# Shaping a minibinder's interface with SdhE

The starting design was an 82-residue minibinder that laid its β-strands against a helix and adjoining loop of SdhE, an FAD assembly factor from Burkholderiales. All structures here were predicted, and each outcome came from comparing computed interfaces, not from measurement.

Target sequence: MAADDQLLDERERSVIRWRCRRGLVENDLFIEQFFARHGQALTHGQAQALALLMDLSDNDLLDLLLRRKEPSGVQDTAAVRQLLELIRRPAPSPLG

Starting binder: PSLEEVYERLKEYFKDDKNVKVELELKPEYVDVMLTDKNGRRYSAMFLFEPDGIELEVQPNEGPLYEAYKKEMEKVYKLVMQ

A model of the two together, with the target as the first chain:
């Protein structure tokens, strides 16, 4: 059984990356940067938070990524908010 | 059918379609289908290998064009999974 802190395996990473693909270029740029920085070390908890964000329309997701709004409804969880801060950073600190 | 057989059937299904740009890729885990319509809108499908069979997922998964796109891709799925 996979705990939220367990890492995704290679197949799981490949599939979730496909599921995060959008049709709006602005969203895809944020998402590609996120996967470049964090994609090799995604946890199951982060995957669940990503899935919740990917349920949004392209416009609603972009509004979240650009900080035009904050998570609400089923997306309003600590895990989603923590993940969203990682996606929102175009240039993360090299130190953790 | 195998992912390779699904890939080949998808190639045959889309080979003469002039209304959309079609990009197909066979990967170890799934067949990736990417369609671009005349307005530049992109639609995707994943024919994903699972232990109990190949499953279809589509993007976009909501919105005004989703219903028509999903219905068309479910038709394609039935054809390639015969």
């Amino acid at each position: 059984m996979a705990a939220d802190d367990q890492l995704l395996d290679e197949r799981e990473r490949s599939v979730i990356r496909w599921r995060c693909r959008r049709g709006l270029v602005e969203n895809d740029l944020f998402i590609e940067q996120f996967f470049a920085r964090h994609g090799q070390a995604l946890t199951h908890g982060q995957a669940q938070a990503l899935a919740l964000l990917m349920d949004l329309s392209d416009n609603d997701l972009l509004d979240l990524l650009l900080r035009r709004k904050e998570p609400s409804g089923v997306q309003d969880t600590a895990a989603v908010r923590q993940l969203l801060e990682l996606i929102r950073r175009p240039a993360p600190s090299p130190l953790g | 059918p195998s992912l390779e057989e699904v890939y080949e059937r998808l190639k045959e299904y889309f080979k003469d379609d002039k209304n959309v740009k079609v990009e197909l890729e066979l990967k170890p885990e799934y067949v990736d289908v990417m369609l671009t319509d005349k307005n530049g809108r992109r639609y995707s499908a994943m024919f994903l290998f699972e232990p109990d069979g190949i499953e279809l997922e589509v993007q976009p998964n909501e919105g005004p064009l989703y219903e028509a796109y999903k219905k068309e891709m479910e038709k394609v799925y039935k054809l390639v999974m015969q």

The target's Trp18 sat in the middle of the interface. The binder's Tyr30, Ser44, Met46, Glu57 and Gln59 gathered against it, and Asp32 hydrogen-bonded to it. Around this center, the binder's Glu50, Glu57 and Asp32 formed salt bridges with the target's Arg11, Arg19 and Arg21, respectively.

A script chose the mutations, applying each trial to the best design so far, called the parent.

## The strands facing the target's Trp18 and Arg21

Trial 1 combined M46L and E50L. The binder's Met46, on the third strand, had rested against target Trp18, while Glu50, in the following loop, had paired with target Arg11. With these mutations, the binder was predicted to bind far less readily. It had no reliable pose, so new contacts could not be read. The lost charge pair may have mattered, but the two changes were not separated.

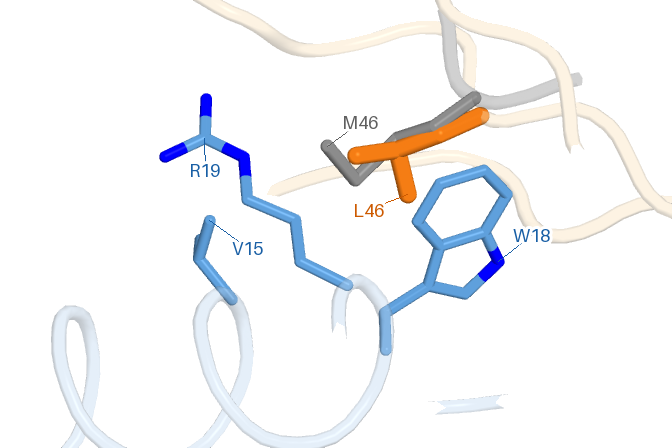
M46L beside target Val15, Trp18 and Arg19, with the old side chain in gray, the new one in orange and target residues in blue. These views use one predicted model apiece and draw its polar contacts as dashes; a bond that most other predictions lack is treated as absent in the text.

Trial 2 made D32F on the second strand, replacing the aspartate that linked target Trp18 and Arg21. Carrying it, the modelled complex appeared much less stable than the parent's, and the binder's placement was uncertain. Phenylalanine offers neither a negative charge nor an oxygen to accept a hydrogen bond, which probably explained the loss.

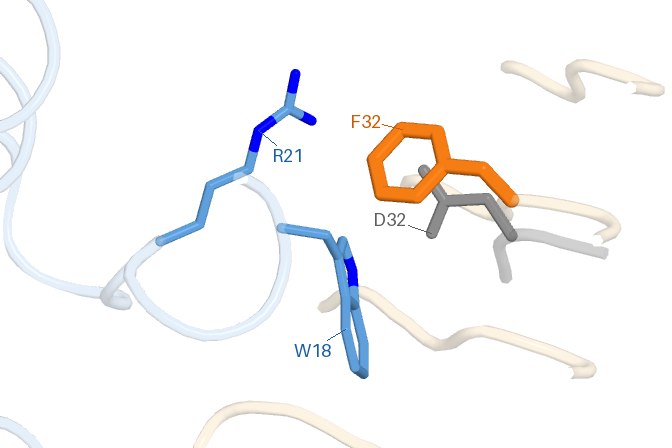
D32F beside target Trp18 and Arg21.

Trial 3 paired D32Y, at the same position, with S44E on the third strand, where serine had touched target Trp18 and hydrogen-bonded to Arg21. Once both were made, the binder was expected to grip far more loosely than the parent. No dependable pose emerged. An acid at position 44 apparently could not stand in for the one removed, at least in this combination.

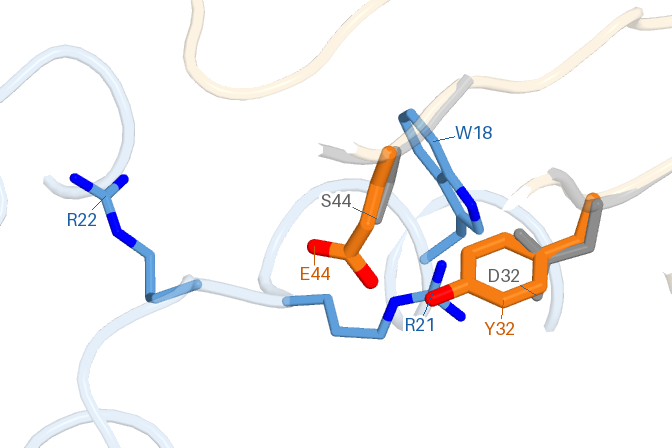
S44E and D32Y, overlaid on the parent's pose, near target Trp18, Arg21 and Arg22.

Trial 4 tested D32Y alone, again replacing the partner of target Trp18 and Arg21. The prediction was a much looser binder than the parent, with no settled position. The tyrosine was therefore enough to do the damage, which suggested that a hydroxyl on a bulky ring was a poor substitute for a compact carboxylate.

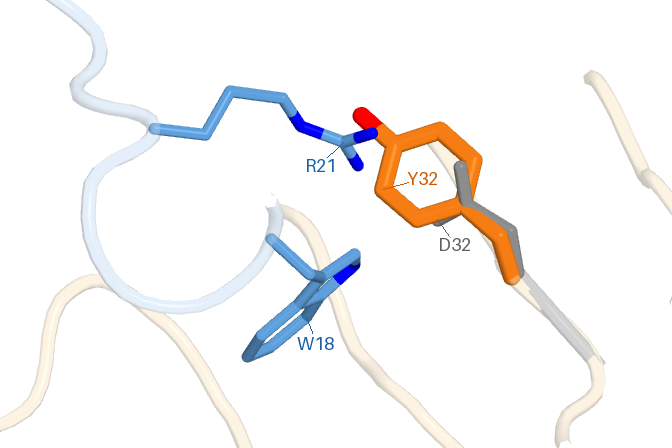
D32Y, overlaid on the parent's pose, near target Trp18 and Arg21.

## Along the target's helix

Trial 5 introduced E29F in a binder loop, where glutamate had leaned on target Arg11. Bearing this substitution, the binder was predicted to bind more strongly, and it became the parent. Phe29 kept that contact and also reached target Glu10. Its ring probably covered the hydrocarbon stems of these charged side chains, while removing a negative charge near Glu10 may have helped too.

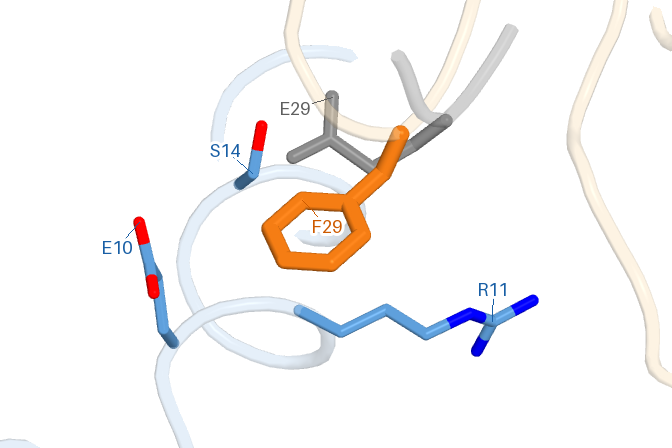
E29F near target Glu10, Arg11 and Ser14.

Trial 6 made A45D on the third strand, where alanine had only grazed target Trp18. The binder was now predicted to bind less readily. The aspartate grazed Trp18 just as lightly, so the contacts did not explain the decline. One possibility was aspartate's generally poor fit in β-strands.

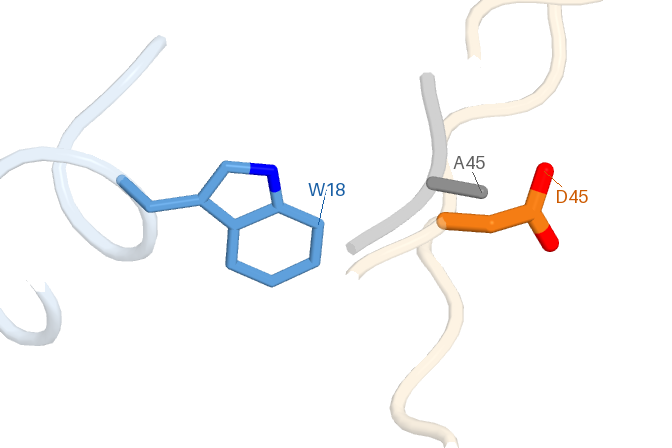
A45D near target Trp18.

Trial 7 combined Y30W, L48R and Q59H. The binder's Tyr30 had lain against target Ser14 and Trp18, and its Leu48 against target Val15. Its Gln59 had touched target Trp18 and hydrogen-bonded to the Arg19 backbone. Carrying all three, the computed complex appeared far less stable than the parent's and lacked a trustworthy pose. A bulkier ring, a positive charge facing an arginine-rich surface, or a disturbed hydrogen bond could each have contributed.

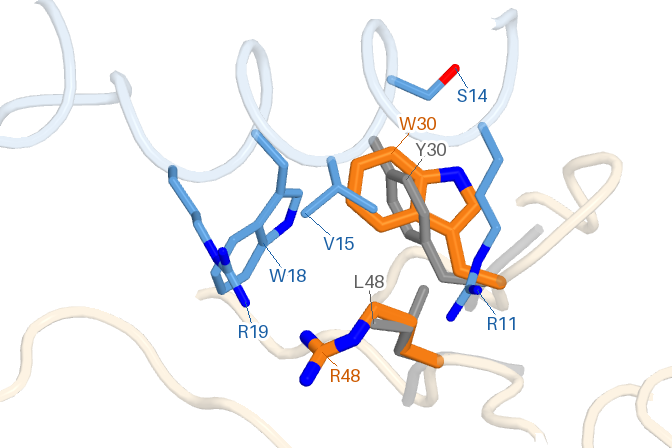
Y30W and L48R facing target Arg11, Ser14, Val15, Trp18 and Arg19.

Trial 8 joined P1Q, at a binder terminus with no lasting target contact, to Y30F, which removed the hydroxyl from the second-strand ring beside target Ser14 and Trp18. Once these were made, the predicted grip was tighter than the parent's, and both were carried forward. Gln1 stayed out of the interface, and Phe30 kept the tyrosine's partners. Elsewhere, binder Met34 gained packing against target Arg21, as did binder Ser44 against target Trp18, although binder Lys27 brought a like charge near Arg21. Trimming the hydroxyl may have let the sheet settle better, but Y30F was not tested alone.

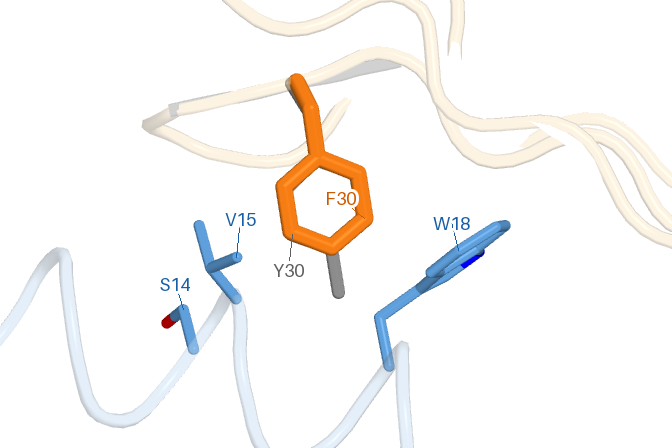
Y30F beside target Ser14, Val15 and Trp18.

Trial 9 made F30L and M46Q. In the parent, Phe30 touched target Ser14 and Trp18, and Met46 touched target Val15 and Trp18. This variant was computed to bind far more loosely, and could not be placed with confidence. Losing a flat ring while making its neighbor more polar plausibly weakened the nonpolar surface around Trp18.

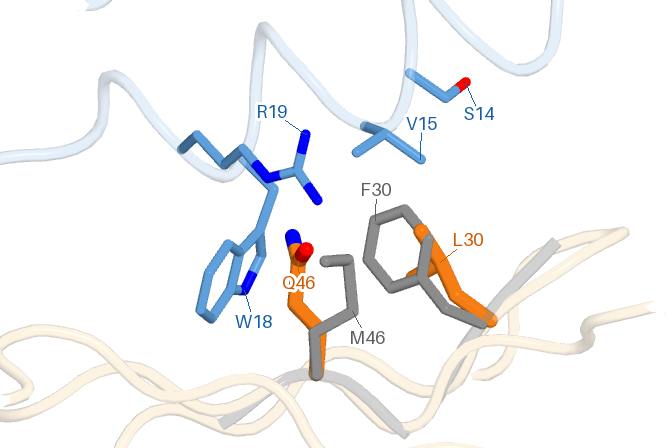
F30L and M46Q, overlaid on the parent's pose, near target Ser14, Val15, Trp18 and Arg19.

Trial 10 tried F29K, replacing the ring that covered target Glu10 and Arg11. Bearing the lysine, the binder was predicted to bind much less strongly. Lys29 touched only Arg11, and the backbone hydrogen bond between binder Phe49 and that arginine disappeared. Repulsion between the positive side chains may have unsettled this edge.

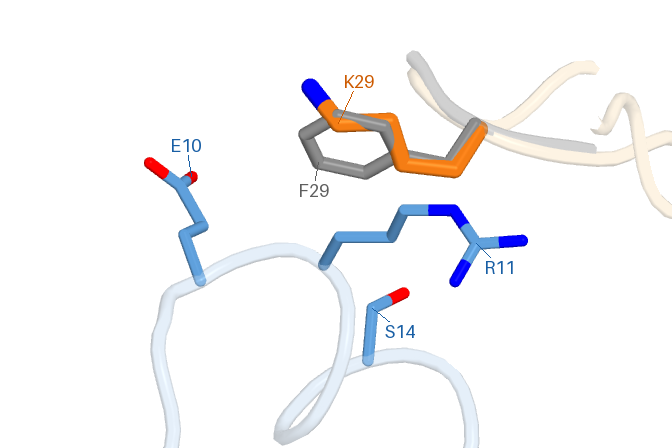
F29K near target Glu10, Arg11 and Ser14.

## Around the target's Trp18 and its flanking arginines

Trial 11 combined S44Y, M46G and Q59N. All three original residues had touched target Trp18. The serine had also hydrogen-bonded to target Arg21, the methionine had met Val15, and the glutamine had bonded to the Arg19 backbone. The binder was predicted to bind about as readily as before, so the parent stayed.

The pose had shifted, however. Binder Gly46 hardly reached target Trp18, Tyr44 lay against target Trp18 and Arg21, and Asn59 touched Trp18 while bonding to the target backbone at Arg19 and Arg21. Binder Leu48 also moved onto Trp18. These gains may have offset the missing methionine.

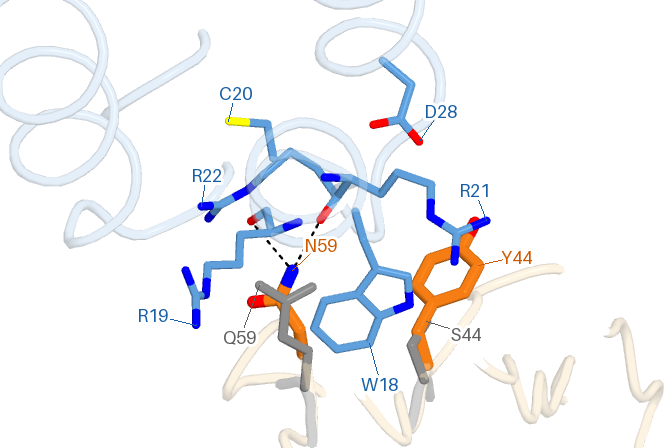
Q59N and S44Y near target Trp18, Arg19, Arg21 and Arg22.

Trial 12 made F29N, again exchanging the ring over target Glu10 and Arg11. Carrying asparagine, the modelled complex appeared less stable than the parent's. Asn29 retained only Arg11, while binder Leu48 and Gln59 lost packing against target Arg11 and Arg19, respectively. Glutamate, lysine and asparagine had all fallen short of phenylalanine here, suggesting a preference for a broad nonpolar side chain.

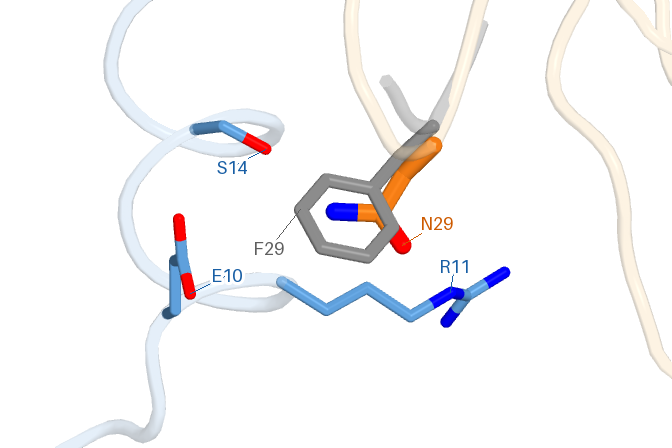
F29N near target Glu10, Arg11 and Ser14.

Trial 13 paired F30E with E57W. Binder Phe30 had covered target Ser14 and Trp18, while Glu57, on the fourth strand, had touched target Trp18 and formed a salt bridge with Arg19. Once both were changed, the expected grip was far looser than the parent's. Glu30 hydrogen-bonded to Ser14 but left Trp18, and Trp57 touched Trp18 but left Arg19. Binder Asp32 also lost its hydrogen bond to Trp18. The new contacts apparently could not repay these losses.

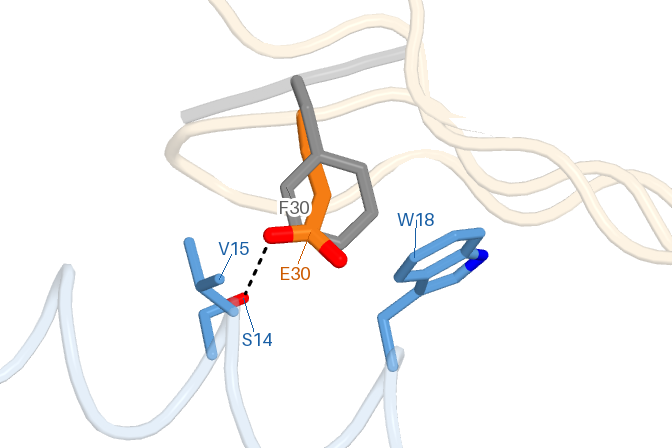
F30E beside target Ser14, Val15 and Trp18.

## The target's Arg19 and the loop beyond it

Trial 14 made V33P and E57Q. Binder Val33, on the second strand, had only brushed target Arg21, and Glu57 had been paired with target Arg19. The prediction put this variant on par with the parent, which was retained. Pro33 made no consistent contact, while Gln57 stayed against target Trp18 and hydrogen-bonded to Arg19. Binder Arg41 and Arg42 newly engaged target Gly23, and Arg41 paired with target Asp58, though some packing along the helix was lost. The Arg19 salt bridge seemed replaceable in this setting.

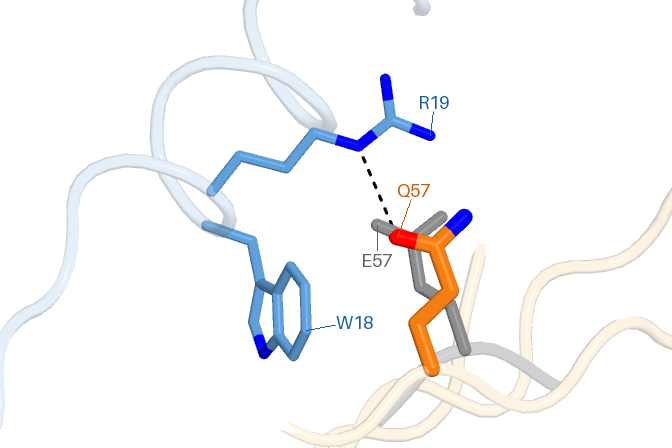
E57Q beside target Trp18 and Arg19.

Trial 15 combined S44Y, Q59N and P60N. Binder Ser44 had contacted target Trp18 and Arg21, Gln59 had contacted target Trp18 and Arg19, and its loop neighbor Pro60 had no regular partner. Bearing these substitutions, the binder was predicted to bind more strongly, and it became the parent.

Tyr44 lay against Trp18 and Arg21, Asn59 hydrogen-bonded to the backbone of both, and Asn60 skimmed target Arg22. Binder Arg41 gained a hydrogen bond to the Arg22 backbone and a salt bridge with target Asp58, while binder Arg42 bonded backbone to backbone with target Gly23. Aromatic rings pack well against tryptophan and arginine, and a shorter amide beside a position freed of proline may have fitted the target's backbone better. No single mutation could be credited.

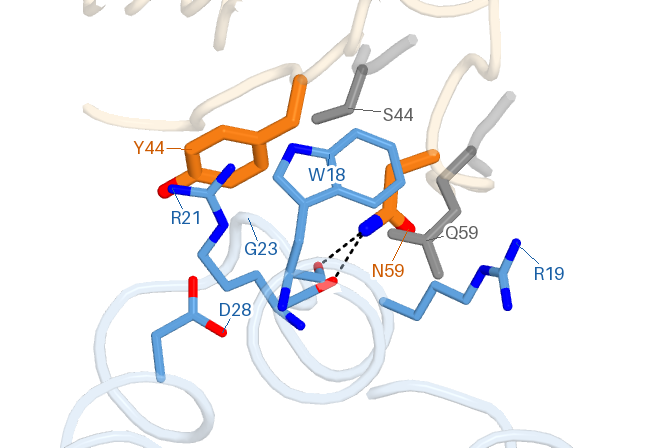
Q59N and S44Y near target Trp18, Arg19, Arg21 and Gly23.

Trial 16 made D32S, E57D and E62A. Binder Asp32 had linked target Trp18 and Arg21, and Glu57 had paired with target Arg19. Glu62, in a binder loop, had touched target Ser57 and Asp58, bonding to the latter's backbone despite their like charges. The binder was now predicted to bind less readily. Ser32 kept the Trp18 hydrogen bond without the Arg21 salt bridge, Asp57 kept its bridge to Arg19, and Ala62 lost steady contact. The losses at binder positions 32 and 62 seemed the likelier causes, though neither was isolated.

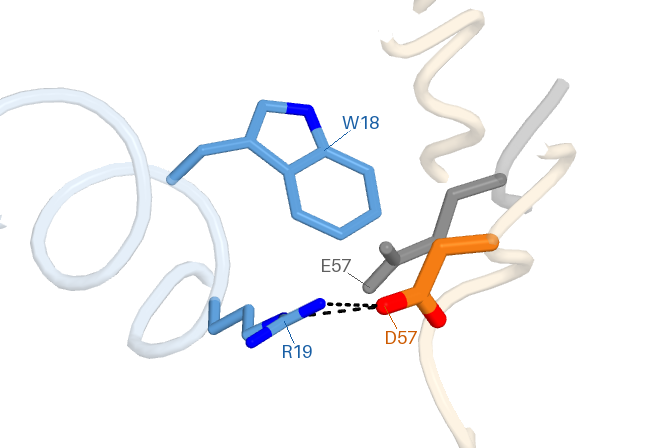
E57D beside target Trp18 and Arg19.

## The whole interface

The best design came from trial 15 and carried P1Q, E29F, Y30F, S44Y, Q59N and P60N. Its interface was confidently modelled, and its predicted binding was far better than the starting design's.

Final binder: QSLEEVYERLKEYFKDDKNVKVELELKPFFVDVMLTDKNGRRYYAMFLFEPDGIELEVNNNEGPLYEAYKKEMEKVYKLVMQ

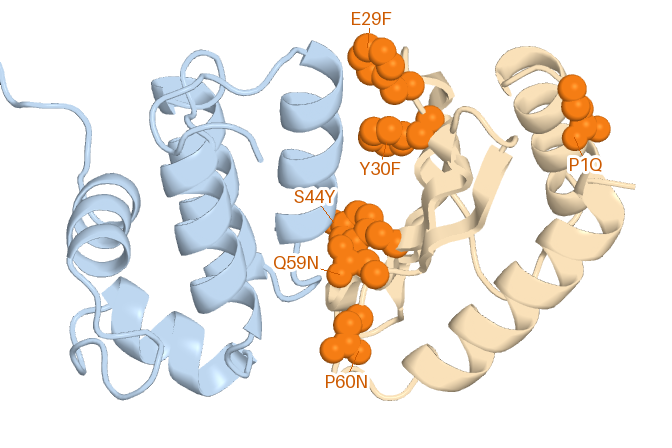
The final complex, with the target in pale blue, the binder in pale orange and side chains that differ from the start as orange spheres.

The predictions favored a binder that surrounded the target's Trp18 and satisfied the nearby arginines. Along the helix, that meant phenylalanine at binder position 29, over target Glu10 and Arg11, and at position 30, against target Ser14 and Trp18. At binder position 32, they favored a small acid that could engage target Trp18 and Arg21 together. Binder Tyr44, Asn59 and Asn60 were favored as a group, with the ring supplying packing and Asn59 bonding to the target's backbone. The best design also kept its nonpolar Met46 and Leu48, its Glu50 and Glu57 opposite target Arg11 and Arg19, and its Arg41, Arg42 and Glu62 near target Gly23 and Asp58.

The clearest things to avoid in the binder were aromatic rings at 32, charged or polar residues at 29, and aspartate at 45. Replacing the six-membered ring at 30, putting arginine at 48 or tryptophan at 57, and removing the acid at 50 or 62 were also disfavored, though only as parts of combined mutations.